Side-chain changes in a nanobody designed against 5-carboxymethyl-2-hydroxymuconate isomerase

The target was 5-carboxymethyl-2-hydroxymuconate isomerase from Psychrosphaera: MPHCIIEHSENFNKNIDELISSVFTGAAASELFNENDIKTRTLSYANYQVGKTKSPFIHIAAKILSGRTDEQKAKLSGSILLQMKKLDLGDYILTIEVIDIHRESHAGN

The starting nanobody, numbered sequentially along its chain, was: EVQLVESGGGLVQAGGSLRLSCVASGIDVSKMWLAWYRQPPGNERDWVATIIFSFTLYADSVKGRFTVSRDNAKNTLYLQMNSLEPEDTATYYCWDIKRDIWGQGTLVTVSS

Backbone model:
């Protein structure tokens, strides 16, 4: 049930397919999920600031049901990071976080 | 200040074994996300292996032959390389993933 949300500066609008593919591949490589449950999407930002600059950025939030260990979470973010570093995207700021979804209140089909 | 120093490189015949060391200073190796990369002559750096807590990840080209480990008492990351092939010839680097800090590298030459 993981939701991988890729927030990025708009200069990466031409790279959407490879961003989605890399994040999906990284999340799948963590071996924590059924691949069919991995949901990956992007949000593009035209208006942003990084410190005092407009440096390109990509921020990935992997939202997963709570109950995973710190090691499992690090395997997830590490596997995504490894896939992202294979891309030749030039200089940019990359951050990845793992976010717990509250399991007992989670609802869906 | 975090520093990484590789050692253990050298000349080895094909089929041989070699263990590389990466000594960390300025932070406990147990808290680091660490990787080995290699740069073959005239080529770009290639990922070899990663260790994050107890999880290890390997490039397909080295799976089953290379093992990454750490010794917290010596604050050292190791790369054990078995069944070496001439294609493994490269300068090997350790890398602090979170801090983007590289060692200076150690040369491994595998002769046929």

Binding was never measured, and all structures and outcomes described here are computational predictions.

The first design changed the nanobody's CDR2 from F to N at position 55 and was a poorer predicted binder than the starting sequence. A small polar amide had replaced an aromatic ring, but neither nanobody could be placed reliably on the target, so no contact explained the difference. The starting sequence remained the reference, the best design so far.

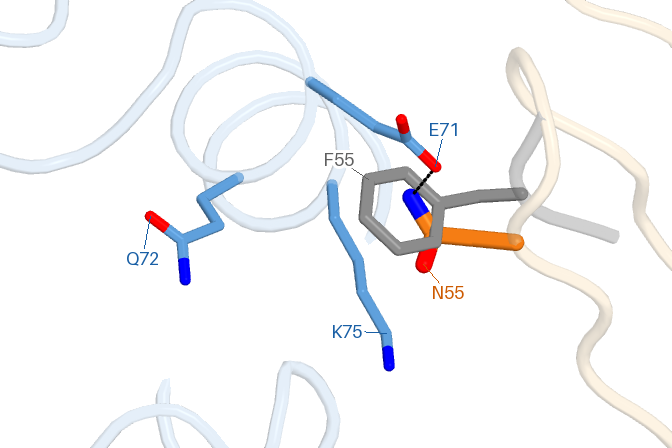
F to N at position 55, with the old side chain in gray, the new one in orange and target residues E71, Q72 and K75 in blue. These views use one predicted model apiece and draw its polar contacts as dashes; a bond that most other predictions lack is treated as absent in the text.

The second design combined F to Y at position 53 with L to M at position 57, and was expected to enhance affinity. A defined binding mode emerged, in which Y53 lay against target E71 and A74 while M57 grazed target S79 and L82. The added hydroxyl may have suited the polar surroundings of the glutamate, although neither mutation was tested alone. Both were carried into the new reference.

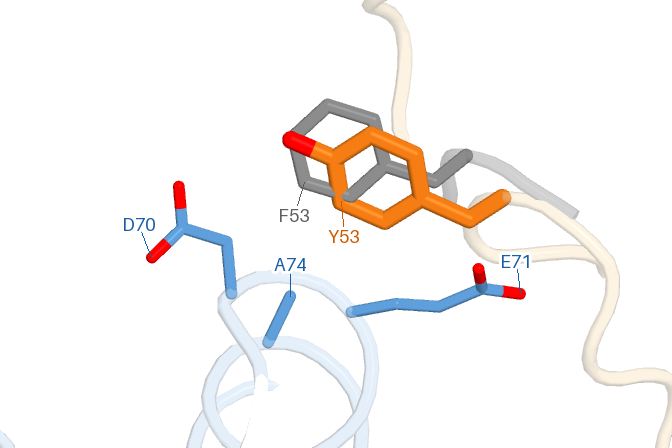
F to Y at position 53, beside target D70, E71 and A74.

Mutating F to W at position 55 and D to M at position 100 left predicted affinity about the same. F55 had rested on target E71, Q72 and K75, whereas the larger indole met K75 and S79. In CDR3, D100 had brushed target K85, and methionine found no lasting partner. Target L82 meanwhile gained contact with the binder's M57 and lost it with T50. Contacts seemed to have been merely exchanged, and the reference stood.

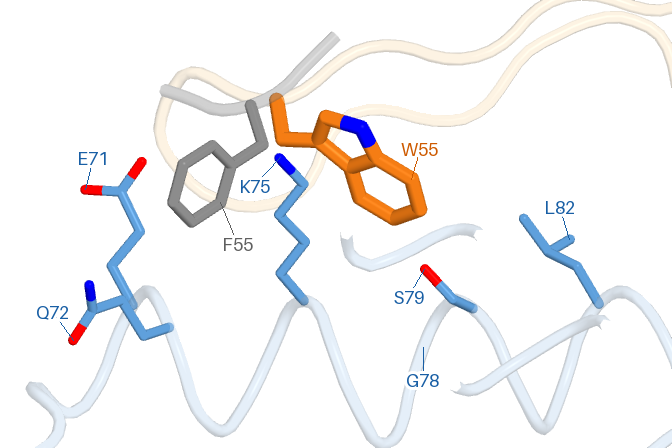
F to W at position 55, with target E71, Q72, K75, S79 and L82.

For I to V at position 52 together with Y to N at position 53, the predicted effect was strongly negative. In the reference, I52 covered target A74 and G78, and Y53 covered E71 and A74; the variant had no dependable placement. Such small target residues probably leave a shallow hollow that the shorter side chains could not fill. Neither mutation was kept.

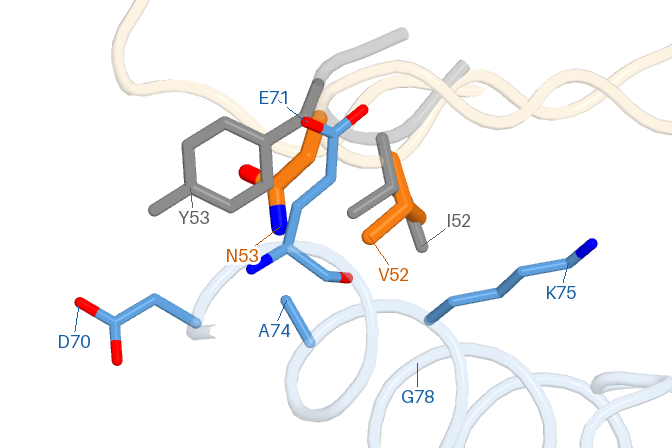
I to V at position 52 and Y to N at position 53, overlaid on the reference pose near target E71, A74 and G78.

The next design, W to Y at position 33 with F to L at position 55, was predicted to destabilize the complex. W33 in CDR1 had spanned target A74, S77 and G78, and F55 had lain over E71, Q72 and K75. With both side chains smaller, the binding mode became uncertain. Lost aromatic surface at either site could have been responsible, and the pair was discarded.

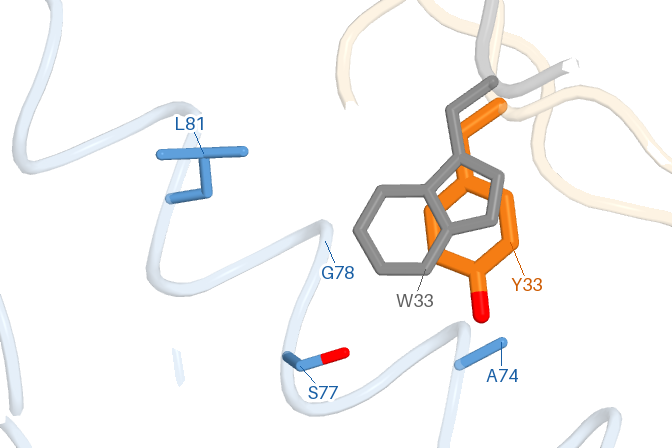
W to Y at position 33, facing target A74, S77, G78 and L81.

Changing T to S at position 50 and F to Y at position 55 had an essentially neutral predicted effect. Lacking threonine's methyl group, S50 only skimmed target L82, against which T50 had packed. Y55 retained the ring's contacts with target E71 and K75, though not Q72. These conservative changes appeared to be tolerated, but they did not displace the reference.

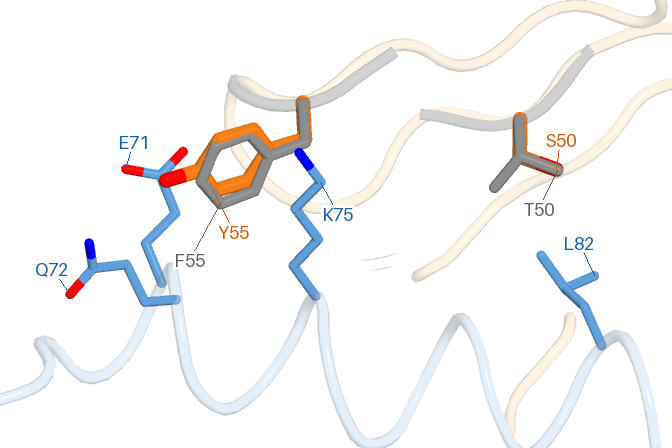
F to Y at position 55 and T to S at position 50, with target E71, Q72, K75 and L82.

A design carrying Y to N at position 53 and F to T at position 55 was a much poorer predicted binder. The two rings had together covered target E71, Q72, A74 and K75, and without them no clear orientation was found. Short polar groups presumably offered too little surface to this stretch of helix. The design was set aside.

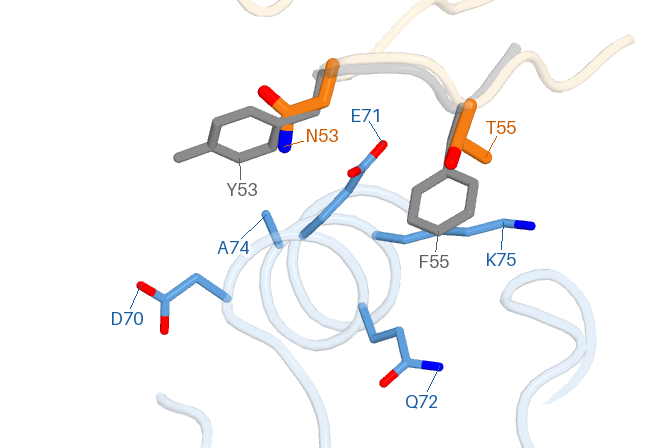
F to T at position 55 and Y to N at position 53, near target E71, Q72, A74 and K75.

Y to D at position 53, paired with F to D at position 55, was expected to reduce affinity greatly. The same aromatic packing was removed, and the nanobody again lacked a reliable position. Although target K75 offered a positive charge, the carboxylates would also have been near target E71 and costly to remove from water, which may have compounded the loss. The reference was unchanged.

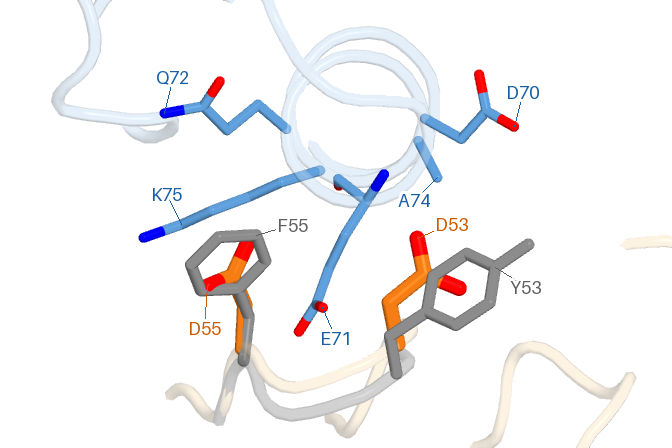
F to D at position 55 and Y to D at position 53, superimposed on the reference pose beside target D70, E71, A74 and K75.

The mutations I to D at position 52 and D to E at position 100 were predicted to destabilize the complex severely. I52 had packed against target A74 and G78, while D100 had only just reached K85; the variant adopted no trustworthy arrangement. Burying a charge at position 52 seemed a likelier cause than lengthening a peripheral acid, but the two were not separated, and both were dropped.

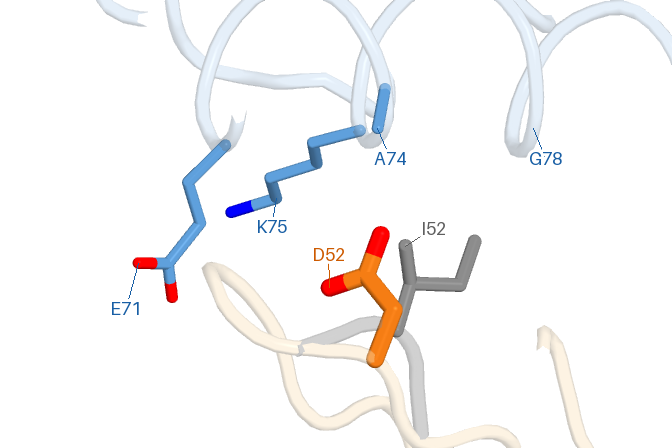
I to D at position 52, laid onto the reference pose with target E71, A74, K75 and G78.

A single mutation in CDR3, I to L at position 97, gave a better predicted binder. Both isomers packed against target L81, so the gain was not explained by a new partner. Moving the branch point farther from the backbone may have let the side chain fit this hydrophobic surface more comfortably. The design became the reference.

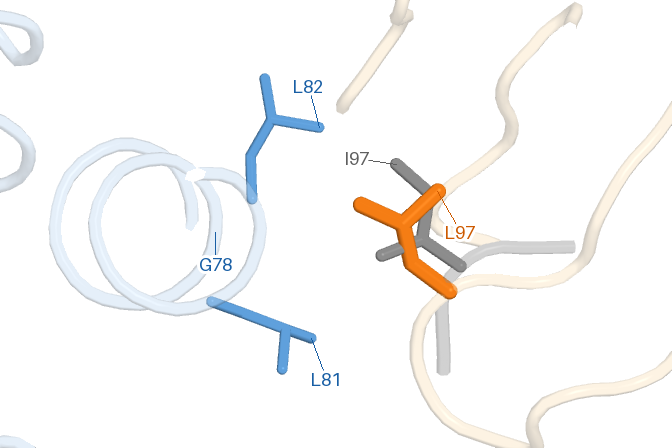
I to L at position 97, alongside target G78, L81 and L82.

With D to P at position 28 and W to L at position 95, the predicted effect was positive. Position 28 in CDR1 made no persistent target contact before or after. L95 lay against target K85, as tryptophan had, and the binder's L97 now reached that lysine too. Proline may have stiffened CDR1, or the smaller residue at 95 may have let CDR3 settle closer. Both mutations were carried forward.

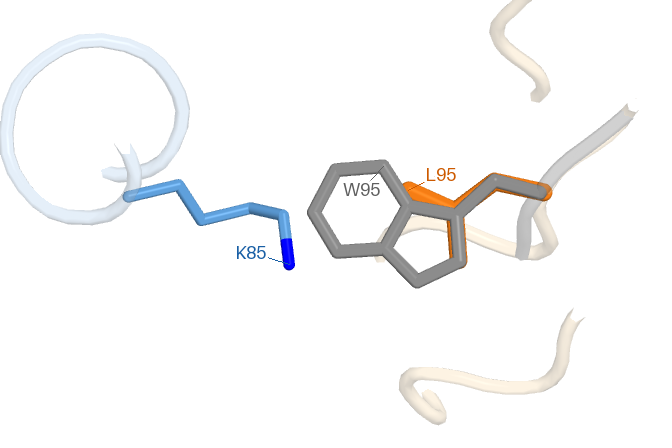
W to L at position 95, next to target K85.

Introducing Y to H at position 53 and L to T at position 97 was expected to reduce affinity sharply. Histidine kept the contact with target E71 but lost A74. Whereas L97 had engaged target L81, L82 and K85, threonine made only glancing contact with L81, and the binder's T50 also parted from target L82. Thinner nonpolar packing at both ends of the site probably accounted for the result, and neither change was retained.

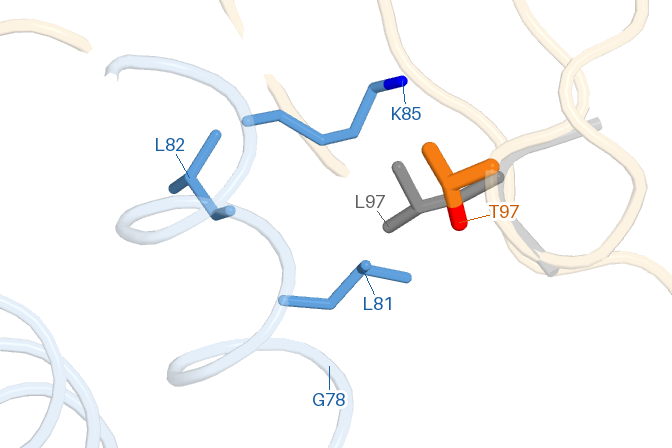
L to T at position 97, with target G78, L81, L82 and K85.

The design with I to L at position 52 and F to Y at position 55 was about as good a predicted binder as the reference. I52's packing on target A74 gave way to light contact with A74, K75 and G78. F55 in this reference rested on target K75, and tyrosine extended to E71 and Q72 as well. The changes may have offset each other or each mattered little, and the reference was kept.

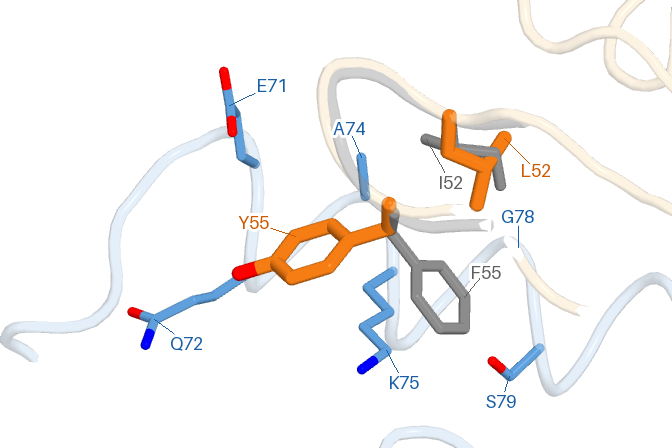
F to Y at position 55 and I to L at position 52, near target E71, Q72, A74, K75 and G78.

Made alone, F to L at position 55 had a negative predicted effect. Leucine lay against target K75 just as phenylalanine had, so the contacts gave no direct explanation. In this setting, a flat ring may have covered the lysine's hydrocarbon stem better than a branched side chain. The reference kept F55.

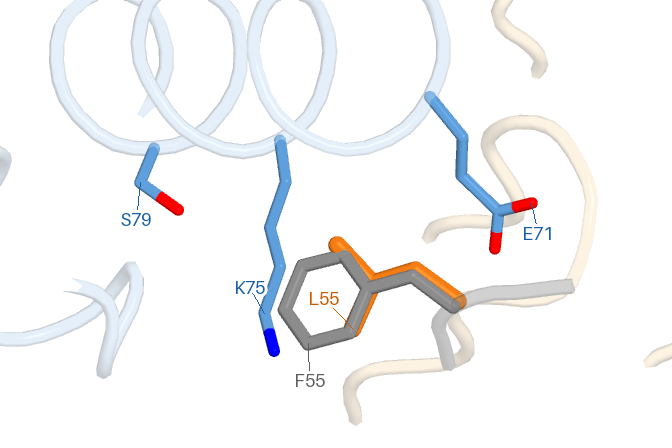
F to L at position 55, beside target E71, K75 and S79.

Combining F to W at position 55 with L to P at position 95 produced a poorer predicted binder. W55 stayed on target K75 and added a backbone hydrogen bond to E71. However, P95 lost leucine's contact with target K85, and the binder's L97 came away from target L81. Since W55 had been tolerated in an earlier pair, distortion of CDR3 by proline was the more plausible cause. The design was not taken further.

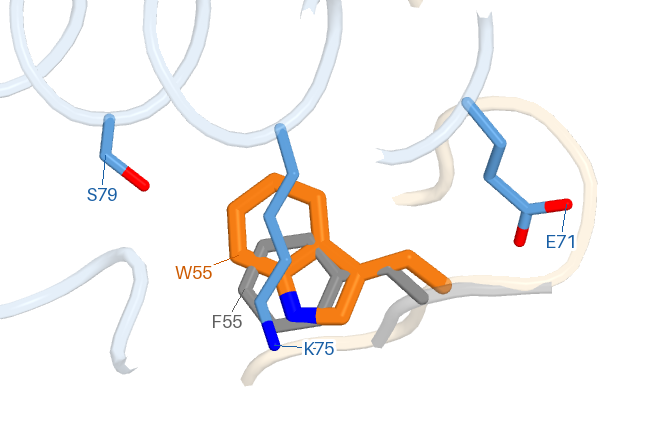
F to W at position 55, shown with target E71, K75 and S79.

I to F at position 52 and F to Q at position 55 were together predicted to destabilize the complex substantially. F52 sat on target K75 and G78 instead of A74, where isoleucine had packed, while Q55 preserved the contact with K75. The ring may have been too bulky at 52, or glutamine too polar a covering for the lysine stem. Both mutations were rejected.

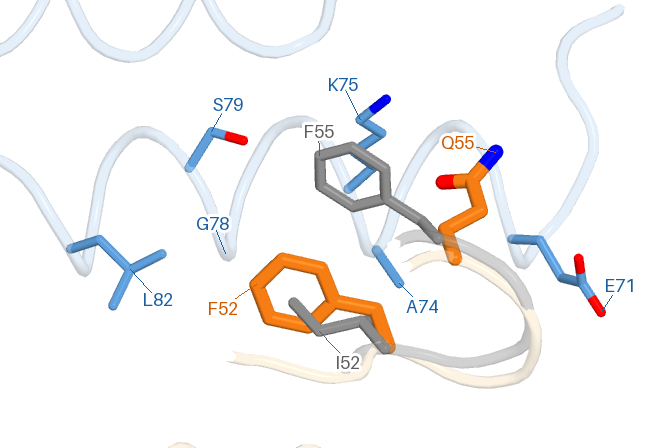
I to F at position 52 and F to Q at position 55, with target E71, A74, K75 and G78.

Pairing S to D at position 54 with F to L at position 55 was expected to enhance affinity. S54's hydrogen bond to target E71 was replaced by a salt bridge from D54 to target K75. L55 remained on K75 and also reached target S30 and E31. Elsewhere, the binder's W33 gained target L81, its framework residue W47 gained K86, and its I52 moved from A74 to K75. Because L55 alone had been unfavorable in the same reference, the aspartate evidently made the difference, perhaps by shifting how the nanobody sat. Both mutations were kept.

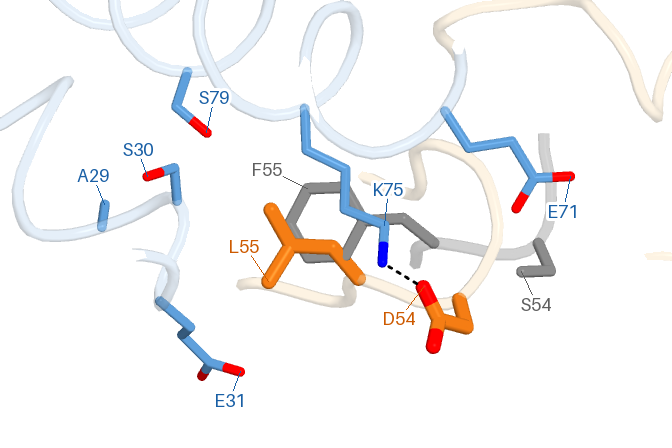
F to L at position 55 and S to D at position 54, among target S30, E31, E71 and K75.

This design was the best overall, with a confidently modelled interface, and was a far better predicted binder than the starting nanobody. It had acquired P28, Y53, D54, L55, M57, L95 and L97, giving the sequence: EVQLVESGGGLVQAGGSLRLSCVASGIPVSKMWLAWYRQPPGNERDWVATIIYDLTMYADSVKGRFTVSRDNAKNTLYLQMNSLEPEDTATYYCLDLKRDIWGQGTLVTVSS

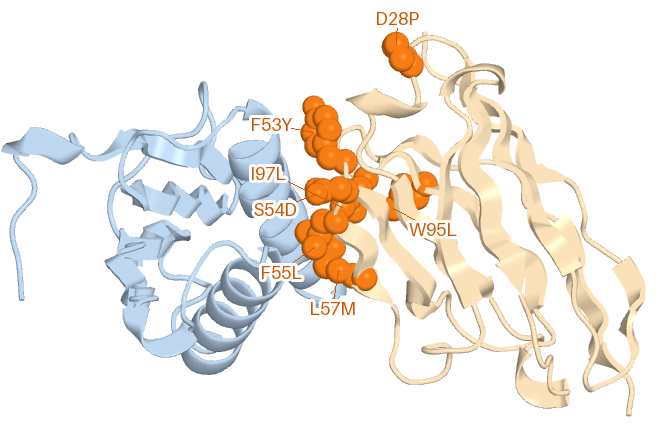
The whole final complex, with the target in pale blue, the nanobody in pale orange and side chains that differ from the start as orange spheres.

Overall, the predictions favored a binder that covered the target's helical face from E71 to K86 with aromatic and aliphatic side chains. Around the small target residues A74 and G78, this meant tryptophan at binder position 33, a medium-sized aliphatic residue at 52 and tyrosine at 53. The target's hydrophobic L81 and L82 were covered by the binder's W33, W47, T50, M57 and L97, with leucine preferred to isoleucine at 97. Acidic residues complemented the target's lysines, D54 forming a salt bridge with K75 and D100 with K85, although an earlier design had lost D100 without evident cost. Position 55 accepted aromatic rings, while leucine was favorable only alongside D54, which was never tried with a ring at 55.

The predictions disfavored designs that put small polar or acidic residues at the packing positions 52, 53, 55 and 97, as well as those with valine or phenylalanine at 52, histidine at 53, tyrosine at 33 or proline at 95. Most of these mutations came in pairs, so their individual costs remained uncertain. The pattern favored for predicted affinity was a well-filled nonpolar contact along the helix, with negative charge placed beside it and within reach of a target lysine.